# Phage regulatory CII family protein: notes on a two-helix minibinder

The target is a phage regulatory CII family protein from Burkholderiales; the sequence here may be one domain of it. The site is mostly helical and poses a mixed chemical problem. Leucine, isoleucine, valine, alanine and methionine side chains make a greasy surface, but asparagines, a glutamate, an arginine and a lysine lie among them. A binder has to cover the greasy part without leaving the polar groups unanswered.

Target sequence: MTCRYSETDWRDVLYNSVRACPGNVVDAAAFLTKRRGRSMHAETLRAKLRGVDGDSISLEIAELLTEWMQELHRPDALDWLHAFNARFGLAVAVVADGEGASPQDAVQQLQHKLLQNNVSGGRLAELGLRSIADGKVDGQEADALIAQAMSEVRELLDLAEAVRVASAAKGGAA

The starting binder has 66 residues: an N-terminal loop, helix 1, a short connecting loop and helix 2, which ends near the C-terminus.

Starting binder: DFAFLLRYFDDDEFDEALEAYRRALRRLIRVLRDNDDGDEVKEAFLQFFQAKNRVVSIIISYLAKQ

Modelled complex:
């Protein structure tokens, strides 16, 4: 067990994302109270997010917390869902809203995605080289490398989506 | 235990490159889980990055087609 919540367990990822938001678990609990029409105390929500006593966070609550984080424009609002899908060998991309995008905006997004893919590739290579230098790849190192490889798959799919949007914008201009 | 999404382009070369990328990823995951041999891990990473670079190269080619 690590000294901190992992990036591969979707519950740990969700908890980390909620803690990183302005207002932390306190504001999350207030949001849930308002949306559900039922009281949710911050300490109850914290216990559910930590997964203590075999208690678990329901899909309903995870969905509402995701809505809350999206309303706050958190770039990591969907990270728990990616971690959940990765357990089952799935990678998903967010389908971009290509309507109204200018050809120039689409190209800029494509250039950004290309740079992000290079950063992800370097991160995976660095982790891989460190694991080889240790002489053995233990279970936690393997999990971390696989999680990073799945993240790179997602970013490649995002890149392909950015090209699709750019192609549609160009075709619309013609 | 790993699946890609459907075709993004009507392009056989892209589909073949994406399939090679999927196979390289699958091998990389298997080697990471089963093998302490640094040479085999290094080869799996090399094949994975080569397959990724091929896919990215094809994607970049669409920027040049105007």
């Amino acid at each position: 067990m690590t000294c901190r919540y992992s990036e591969t367990d979707w519950r740990d990822v969700l908890y980390n994302s909620v803690r990183a938001c302005p207002g932390n678990v306190v504001d999350a609990a207030a949001f849930l109270t308002k949306r559900r029409g039922r009281s949710m105390h911050a300490e109850t929500l914290r216990a559910k997010l930590r997964g203590v006593d075999g208690d678990s966070i329901s899909l309903e609550i995870a969905e509402l917390l995701t809505e809350w984080m999206q309303e706050l424009h958190r770039p990591d609002a969907l990270d728990w869902l990616h971690a959940f899908n990765a357990r089952f060998g799935l990678a998903v991309a967010v389908v971009a809203d290509g309507e109204g995008a200018s050809p120039q905006d689409a190209v800029q997004q494509l250039q950004h995605k290309l740079l992000q893919n290079n950063v992800s590739g370097g991160r995976l290579a660095e982790l891989g080289l460190r694991s080889i230098a240790d002489g053995k790849v233990d279970g936690q190192e393997a999990d971390a490398l696989i999680a990073q490889a799945m993240s790179e798959v997602r970013e490649l799919l995002d890149l392909a989506e950015a090209v699709r949007v750019a192609s549609a914008a160009k075709g619309g201009a013609a | 235990d790993f699946a890609f999404l459907l075709r993004y382009f009507d392009d056989d070369e892209f589909d073949e490159a994406l399939e090679a990328y999927r196979r390289a990823l699958r091998r990389l995951i298997r080697v990471l889980r089963d093998n302490d041999d640094g040479d085999e891990v290094k080869e799996a990473f090399l094949q994975f990055f080569q397959a990724k670079n091929r896919v990215v190269s094809i994607i970049i080619s669409y920027l040049a087609k105007q």

Both the complexes and the binding outcomes below are computed predictions, not measurements. Each round is compared with the baseline, the best design so far.

## 1. p.Phe2Met/p.Lys65Tyr

Adding p.Phe2Met/p.Lys65Tyr to the binder should make predicted binding no different, so the baseline stays. Phe2, in the N-terminal loop, packs against target Met150; Met2 has no steady contact. Residue 65, near the end of helix 2, touches nothing before or after. The whole pose shifts: binder Val41 gains target Val137, while binder Phe4 loses target Val153. These exchanges may roughly cancel.

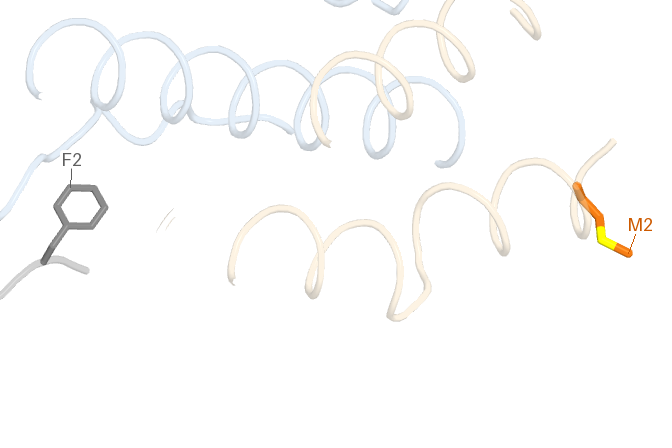
Close-up of p.Phe2Met, old side chain gray and new one orange, with no target residue (blue) near enough to be drawn. Only one of the repeated predictions is pictured each time, with dashes for its possible hydrogen bonds; only those that persist from model to model count as bonds in the text.

## 2. p.Phe9Tyr/p.Leu32Arg

Given p.Phe9Tyr/p.Leu32Arg, the variant is expected to fall far short of the baseline in binding the target, and it is not carried forward. In the baseline, loop residue Phe9 packs on target Val163, and helix 1 residue Leu32 packs on target Leu145. The model settles on no reliable pose for the variant, so its new contacts can't be read. A likely reason is the charge that Arg32 brings to a greasy spot, though the edits are not separated here.

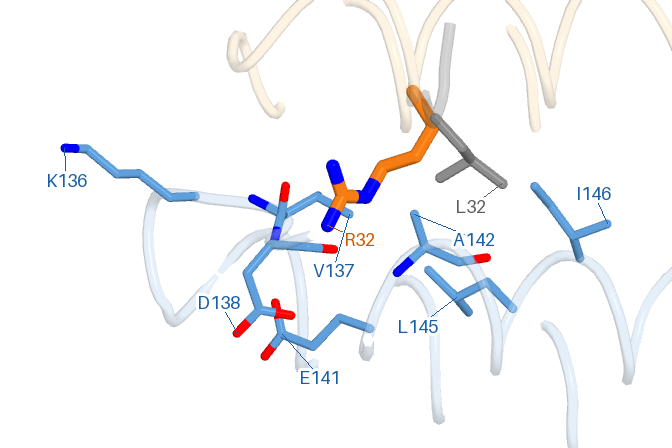
Close-up of p.Leu32Arg laid onto the earlier pose, near target Val137, Ala142, Leu145 and Ile146.

## 3. p.Leu32Gln/p.Phe48Leu

For p.Leu32Gln/p.Phe48Leu, the model expects binding to fall a long way; the baseline stays. Leu32 packs on target Leu145, and Phe48, in helix 2, covers target Leu124 and Glu152. Again the variant has no trustworthy pose. Gln32 is uncharged but still polar, which probably suits this greasy neighborhood poorly. Phe48Leu also removes an aromatic ring, so the loss can't be assigned to one edit.

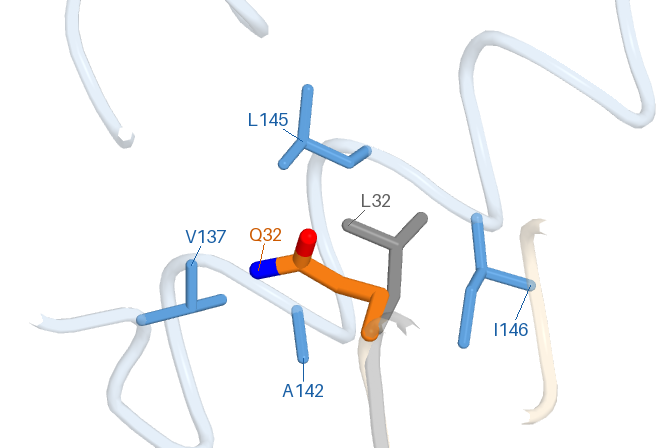
Close-up of p.Leu32Gln laid onto the earlier pose, near target Val137, Ala142, Leu145 and Ile146.

## 4. p.Tyr21Leu/p.Ile29Val

In silico, p.Tyr21Leu/p.Ile29Val should raise affinity for the target, and the pair joins the baseline. Both residues are in helix 1. Tyr21 packs on target Val153 and Leu156, whereas Leu21 only grazes Leu156. Val29 keeps the contact with target Ile146. Nearby, binder Leu25 gains target Met150, and binder Phe48 gains Ala149 and Val153. The smaller side chains may let these neighbors settle closer, but which edit matters more is unknown.

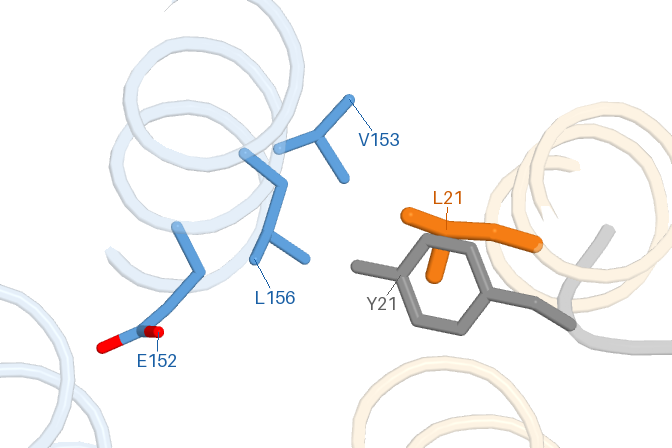
Close-up of p.Tyr21Leu with target Glu152, Val153 and Leu156.

## 5. p.Leu32Phe/p.Arg33Gln

Adding p.Leu32Phe/p.Arg33Gln should make predicted binding weaker, so the baseline stays. Phe32 keeps target Leu145 and Ile146 and adds Ala142; Gln33 still packs on Ile146. The local contacts therefore look sound. Elsewhere, binder Phe45 loses target Leu145 and Phe48 loses Ala149. Phe32's extra bulk may disturb that packing, though the swap at 33 could contribute.

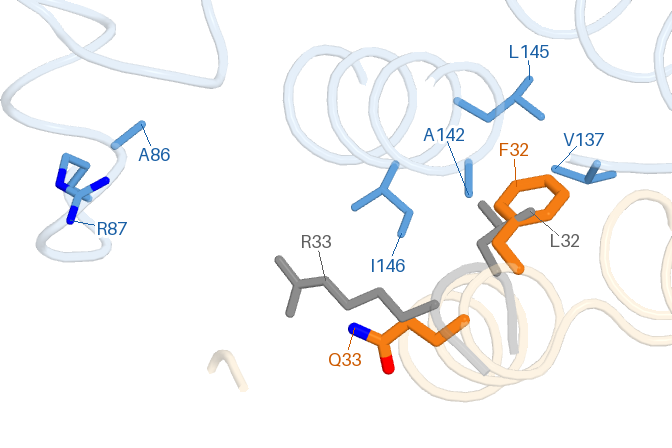
Close-up of p.Leu32Phe/p.Arg33Gln with target Arg87, Val137, Ala142, Leu145 and Ile146.

## 6. p.Phe2Ala/p.Ile59Thr

Given p.Phe2Ala/p.Ile59Thr, the variant is expected to equal the baseline in binding the target; nothing is carried forward. Phe2 no longer has a steady contact in this baseline, and neither does Ala2. In helix 2, Ile59 packs on target Leu159 and Val163. Thr59 keeps both and also reaches Leu110 and Leu114. Threonine's methyl group probably preserves some greasy contact here.

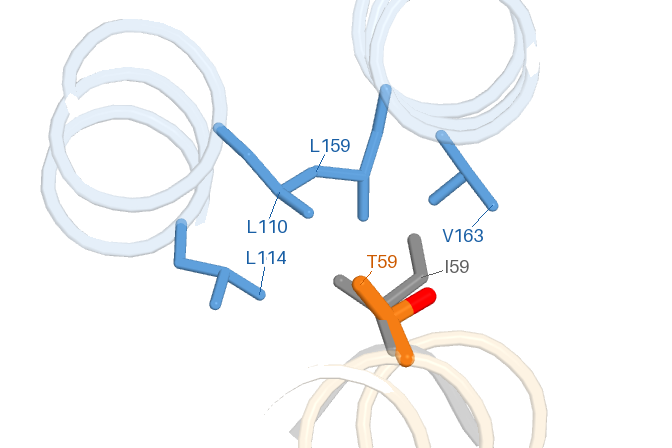
Close-up of p.Ile59Thr with target Leu110, Leu114, Leu159 and Val163.

## 7. p.Lys52Arg/p.Leu63Ile

For p.Lys52Arg/p.Leu63Ile, the model expects binding to rise, and both edits enter the baseline. Lys52, in helix 2, hydrogen-bonds to target Asn117 and packs on Leu156. Arg52 keeps these contacts, adds a hydrogen bond to the Asn117 backbone and forms a salt bridge with target Glu152. Farther along the helix, Ile63 keeps target Leu110 but loses Leu114. Arginine's additional polar contacts plausibly help, although the pair was tried together.

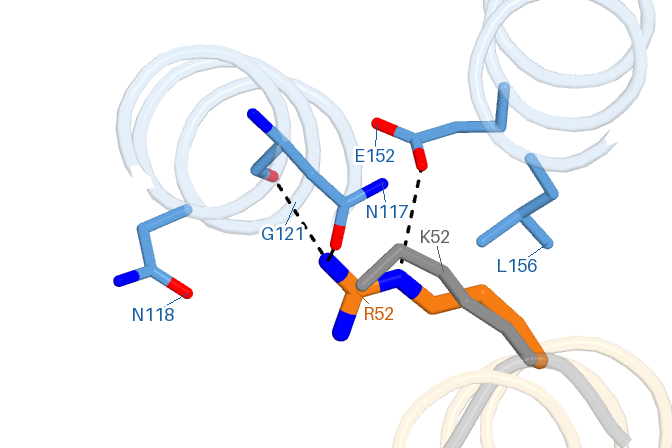
Close-up of p.Lys52Arg with target Asn117, Asn118, Gly121, Glu152 and Leu156.

## 8. p.Arg54Phe/p.Val56Arg

In silico, p.Arg54Phe/p.Val56Arg should raise affinity for the target; both are carried forward. Residue 54, in helix 2, has no steady target contact in either form. Val56 merely brushes target Asn117 and Leu156, while Arg56 hydrogen-bonds to Asn117 and Asn118 and packs on Leu156. A side chain that can answer two polar asparagines is a reasonable explanation, but Phe54's share is not isolated.

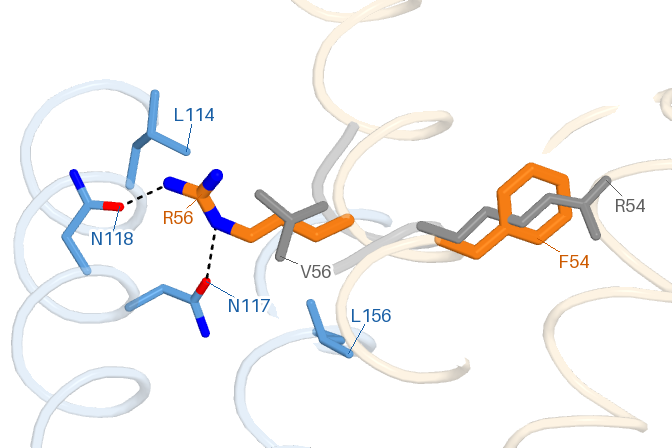
Close-up of p.Arg54Phe/p.Val56Arg with target Leu114, Asn117, Asn118 and Leu156.

## 9. p.Lys42Ala/p.Tyr62Phe

Adding p.Lys42Ala/p.Tyr62Phe should make predicted binding no different, so the baseline stays. Both positions are in helix 2. Ala42 still packs on target Ile132, as Lys42 does, and residue 62 lightly touches target Val163 in either form. Binder Tyr8 loses target Leu157, and Gln66 loses a hydrogen bond to the Ser167 backbone. Neither loss appears costly in this prediction.

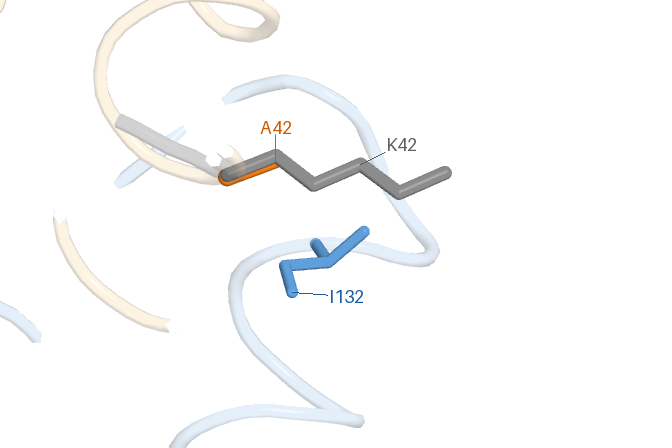
Close-up of p.Lys42Ala with target Ile132.

## 10. p.Asp36Arg/p.Phe49Met

Given p.Asp36Arg/p.Phe49Met, the variant is expected to match the baseline in binding the target, and is not adopted. Asp36, in the connecting loop, has no steady contact. Arg36 hydrogen-bonds to the target Val137 backbone and packs on Val137, Asp138 and Ala142. In helix 2, Met49 keeps target Leu124 but gives up Ala125. The contacts don't show why Arg36's gains bring no net improvement.

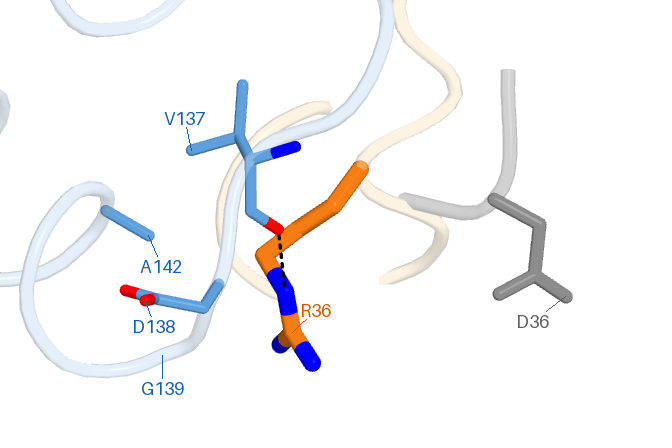
Close-up of p.Asp36Arg, old binder laid onto the new pose, with target Val137, Asp138, Gly139 and Ala142.

## 11. p.Phe9Leu/p.Arg56Tyr

For p.Phe9Leu/p.Arg56Tyr, the model expects binding to fall; the baseline stays. Phe9 packs on target Ala160 and Val163, but Leu9 has no steady contact. Tyr56 keeps a hydrogen bond to target Asn118 and packs on Asn117, Leu156 and Leu159, yet loses the hydrogen bond to Asn117. Binder Arg52 also loses one to Asn117. Weaker polar coverage may contribute, as may the loss at residue 9.

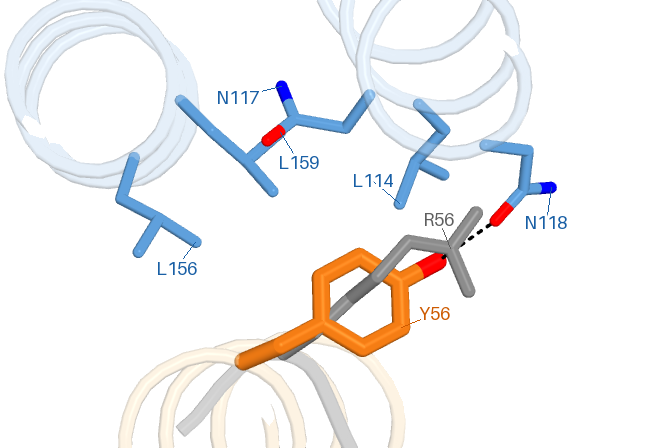
Close-up of p.Arg56Tyr with target Leu114, Asn117, Asn118, Leu156 and Leu159.

## 12. p.Lys42Ala/p.Phe49Met

In silico, p.Lys42Ala/p.Phe49Met should not alter affinity for the target, so neither edit is kept. Ala42 still packs on target Ile132. Met49 holds target Leu124 and loses Ala125. Methionine is also greasy, which probably explains why it can stand in for phenylalanine here.

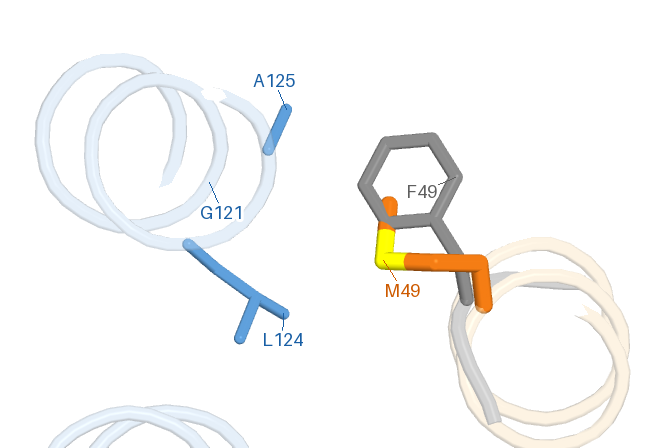
Close-up of p.Phe49Met with target Gly121, Leu124 and Ala125.

## 13. p.Lys42Ala/p.Arg56Thr

Adding p.Lys42Ala/p.Arg56Thr should make predicted binding far weaker, and the baseline stays. Ala42 now only skims target Ile132. Thr56 loses both asparagine hydrogen bonds and leaves just light touches on Asn117 and Leu156. Since Lys42Ala appears in two earlier pairs predicted to hold level, suspicion falls mainly on Thr56, which is probably too short to replace arginine's contacts.

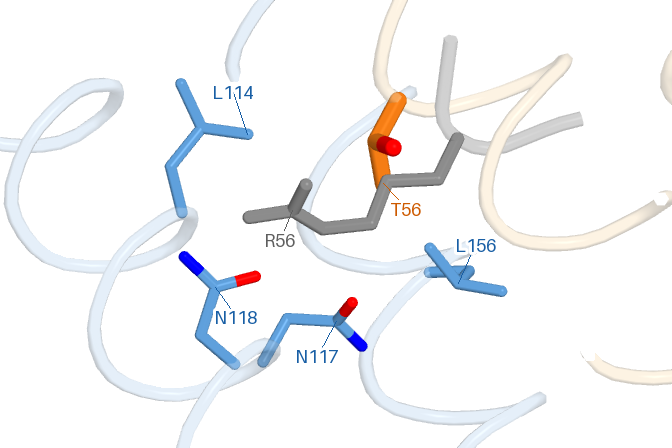
Close-up of p.Arg56Thr with target Leu114, Asn117, Asn118 and Leu156.

## 14. p.Phe4Asp/p.Phe9Tyr

Given p.Phe4Asp/p.Phe9Tyr, the variant is expected to equal the baseline in binding the target; the baseline stays. Both residues are in the N-terminal loop. Phe4 has no steady contact, while Asp4 packs on target Arg164, a pairing of opposite charges. Tyr9 keeps target Ala160, adds a hydrogen bond to its backbone and loses Val163. Binder Tyr8 trades several contacts, so gains and losses may balance.

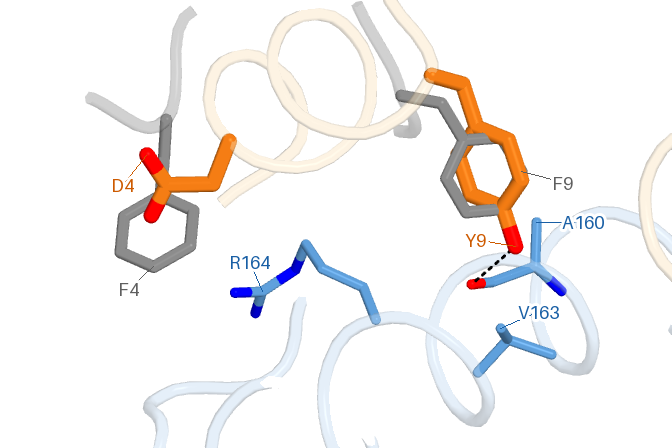
Close-up of p.Phe4Asp/p.Phe9Tyr with target Ala160, Val163 and Arg164.

## 15. p.Phe4Ile/p.Leu25Ala

For p.Phe4Ile/p.Leu25Ala, the model expects binding to fall, so the pair is set aside. Residue 4 has no steady contact in either form. Leu25, in helix 1, packs on target Ala149 and Met150; Ala25 only grazes Met150 and Val153. The smaller side chain likely leaves this greasy patch less well covered.

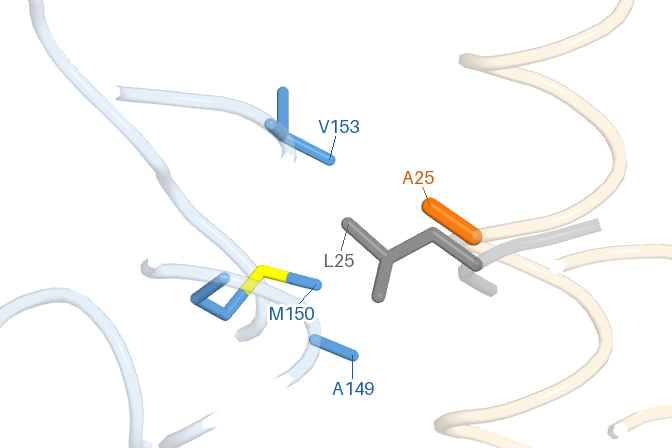
Close-up of p.Leu25Ala with target Ala149, Met150 and Val153.

## 16. p.Leu21Phe/p.Ile59Leu

In silico, p.Leu21Phe/p.Ile59Leu should lower affinity for the target; the baseline stays. Phe21 keeps target Val153 and adds Leu156. Leu59 keeps Leu159 and Ala160 but loses Leu156. Binder Phe9 also loses target Ala160, and Phe48 loses Val153. The larger ring at 21 may crowd its neighbors, but the two edits cannot be told apart.

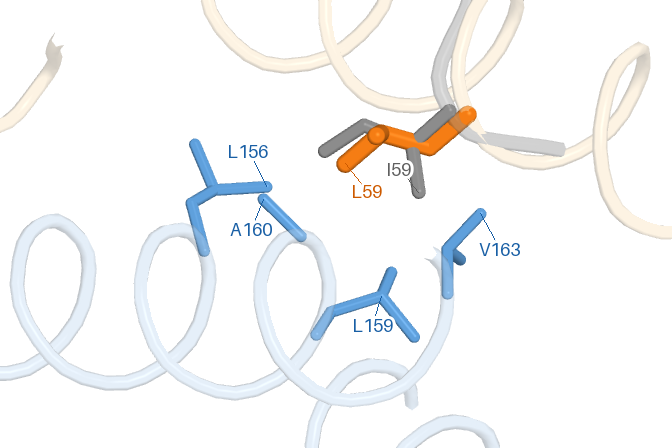
Close-up of p.Ile59Leu with target Leu156, Leu159, Ala160 and Val163.

## 17. p.Phe49Arg/p.Arg56Lys

Adding p.Phe49Arg/p.Arg56Lys should make predicted binding weaker, and neither edit is carried forward. Phe49 packs on target Leu124 and Ala125, which Arg49 scarcely reaches. Lys56 retains the hydrogen bonds to Asn117 and Asn118 and the packing on Leu156. The likelier problem is therefore a charged side chain at 49, beside greasy residues, though Lys56 is not cleared.

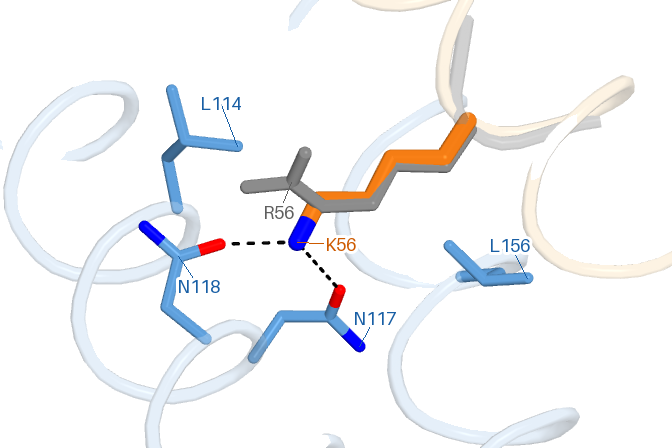
Close-up of p.Arg56Lys with target Leu114, Asn117, Asn118 and Leu156.

## 18. p.Arg33Phe/p.Arg52Asn

Given p.Arg33Phe/p.Arg52Asn, the variant is expected to fall short of the baseline in binding the target, so the baseline stays. Arg33 packs on target Ile146; Phe33 has no steady contact. Asn52 loses the hydrogen bonds to Asn117 and the salt bridge with Glu152, keeping only faint touches on Glu152 and Leu156. Asparagine is shorter and uncharged, a likely part of the cost.

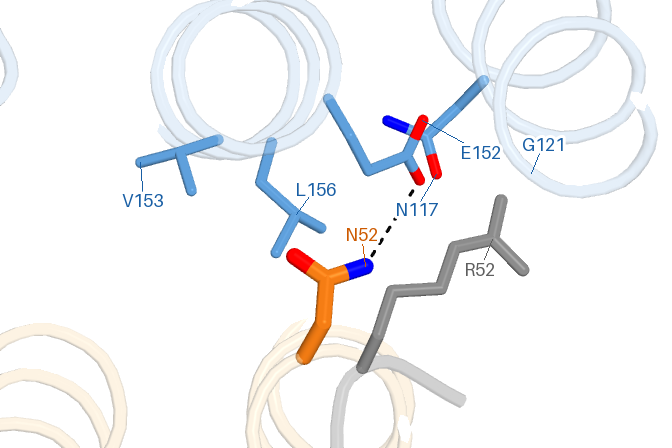
Close-up of p.Arg52Asn with target Asn117, Gly121, Glu152, Val153 and Leu156.

## 19. p.Phe48Asp/p.Gln66Leu

For p.Phe48Asp/p.Gln66Leu, the model expects binding to fall, and the edits are not adopted. Phe48 packs on target Leu124, Ala149 and Val153; Asp48 barely meets Leu124. At the C-terminus, Leu66 packs on target Ala166 and Ser167 but loses Gln66's hydrogen bonds to Ser167 and its backbone hydrogen bond to Lys170. A charge in the greasy patch and lost polar contacts may both contribute.

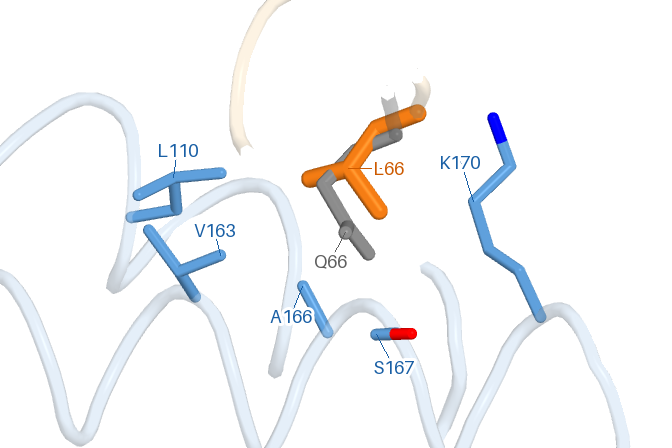
Close-up of p.Gln66Leu with target Leu110, Val163, Ala166, Ser167 and Lys170.

## The overall best

The best design is the baseline set in round 8, with p.Tyr21Leu/p.Ile29Val/p.Lys52Arg/p.Arg54Phe/p.Val56Arg/p.Leu63Ile relative to the start. It is predicted to bind far better than the starting binder.

Final binder: DFAFLLRYFDDDEFDEALEALRRALRRLVRVLRDNDDGDEVKEAFLQFFQARNFVRSIIISYIAKQ

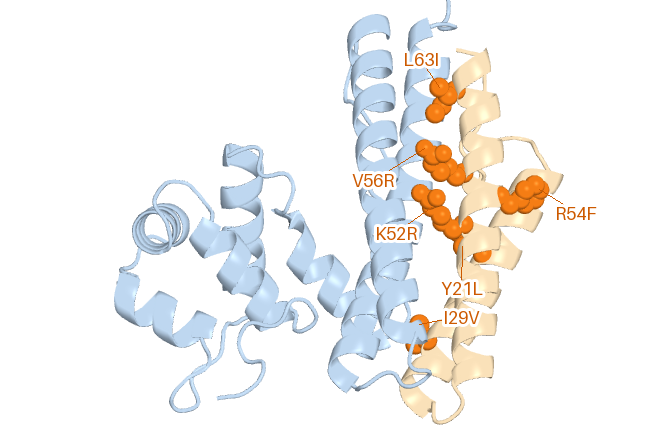
The whole final complex, target pale blue and binder pale orange, with side chains that differ from the start as orange spheres.

## What this target wants from a binder

The predictions favor a greasy core with polar anchors beside it. In helix 1, leucine looks best at 32, facing target Ala142, Leu145 and Ile146: arginine, glutamine and phenylalanine all come out worse, each alongside another edit. Leucine at 25 covers Ala149 and Met150, and leucine at 21 appears in the best design.

In helix 2, positions 48 and 49 favor greasy side chains. Methionine is tolerated at 49, while pairs placing a charge at either position are predicted to lose. Position 59 seems more forgiving, since threonine holds level in its pair.

The polar anchors are arginines at 52 and 56, which answer target Asn117, Asn118 and Glu152. Short replacements there, asparagine at 52 and threonine at 56, accompany predicted losses. Gln66 adds polar contacts at Ser167 and Lys170, though its own value is not isolated.

Positions 2, 4 and 42 tolerate change in several pairs, so they offer room for other needs. The predictions advise against charge in the greasy core, against trimming the arginine anchors, and against assuming that an added contact improves binding: Arg36 gains several with no predicted benefit.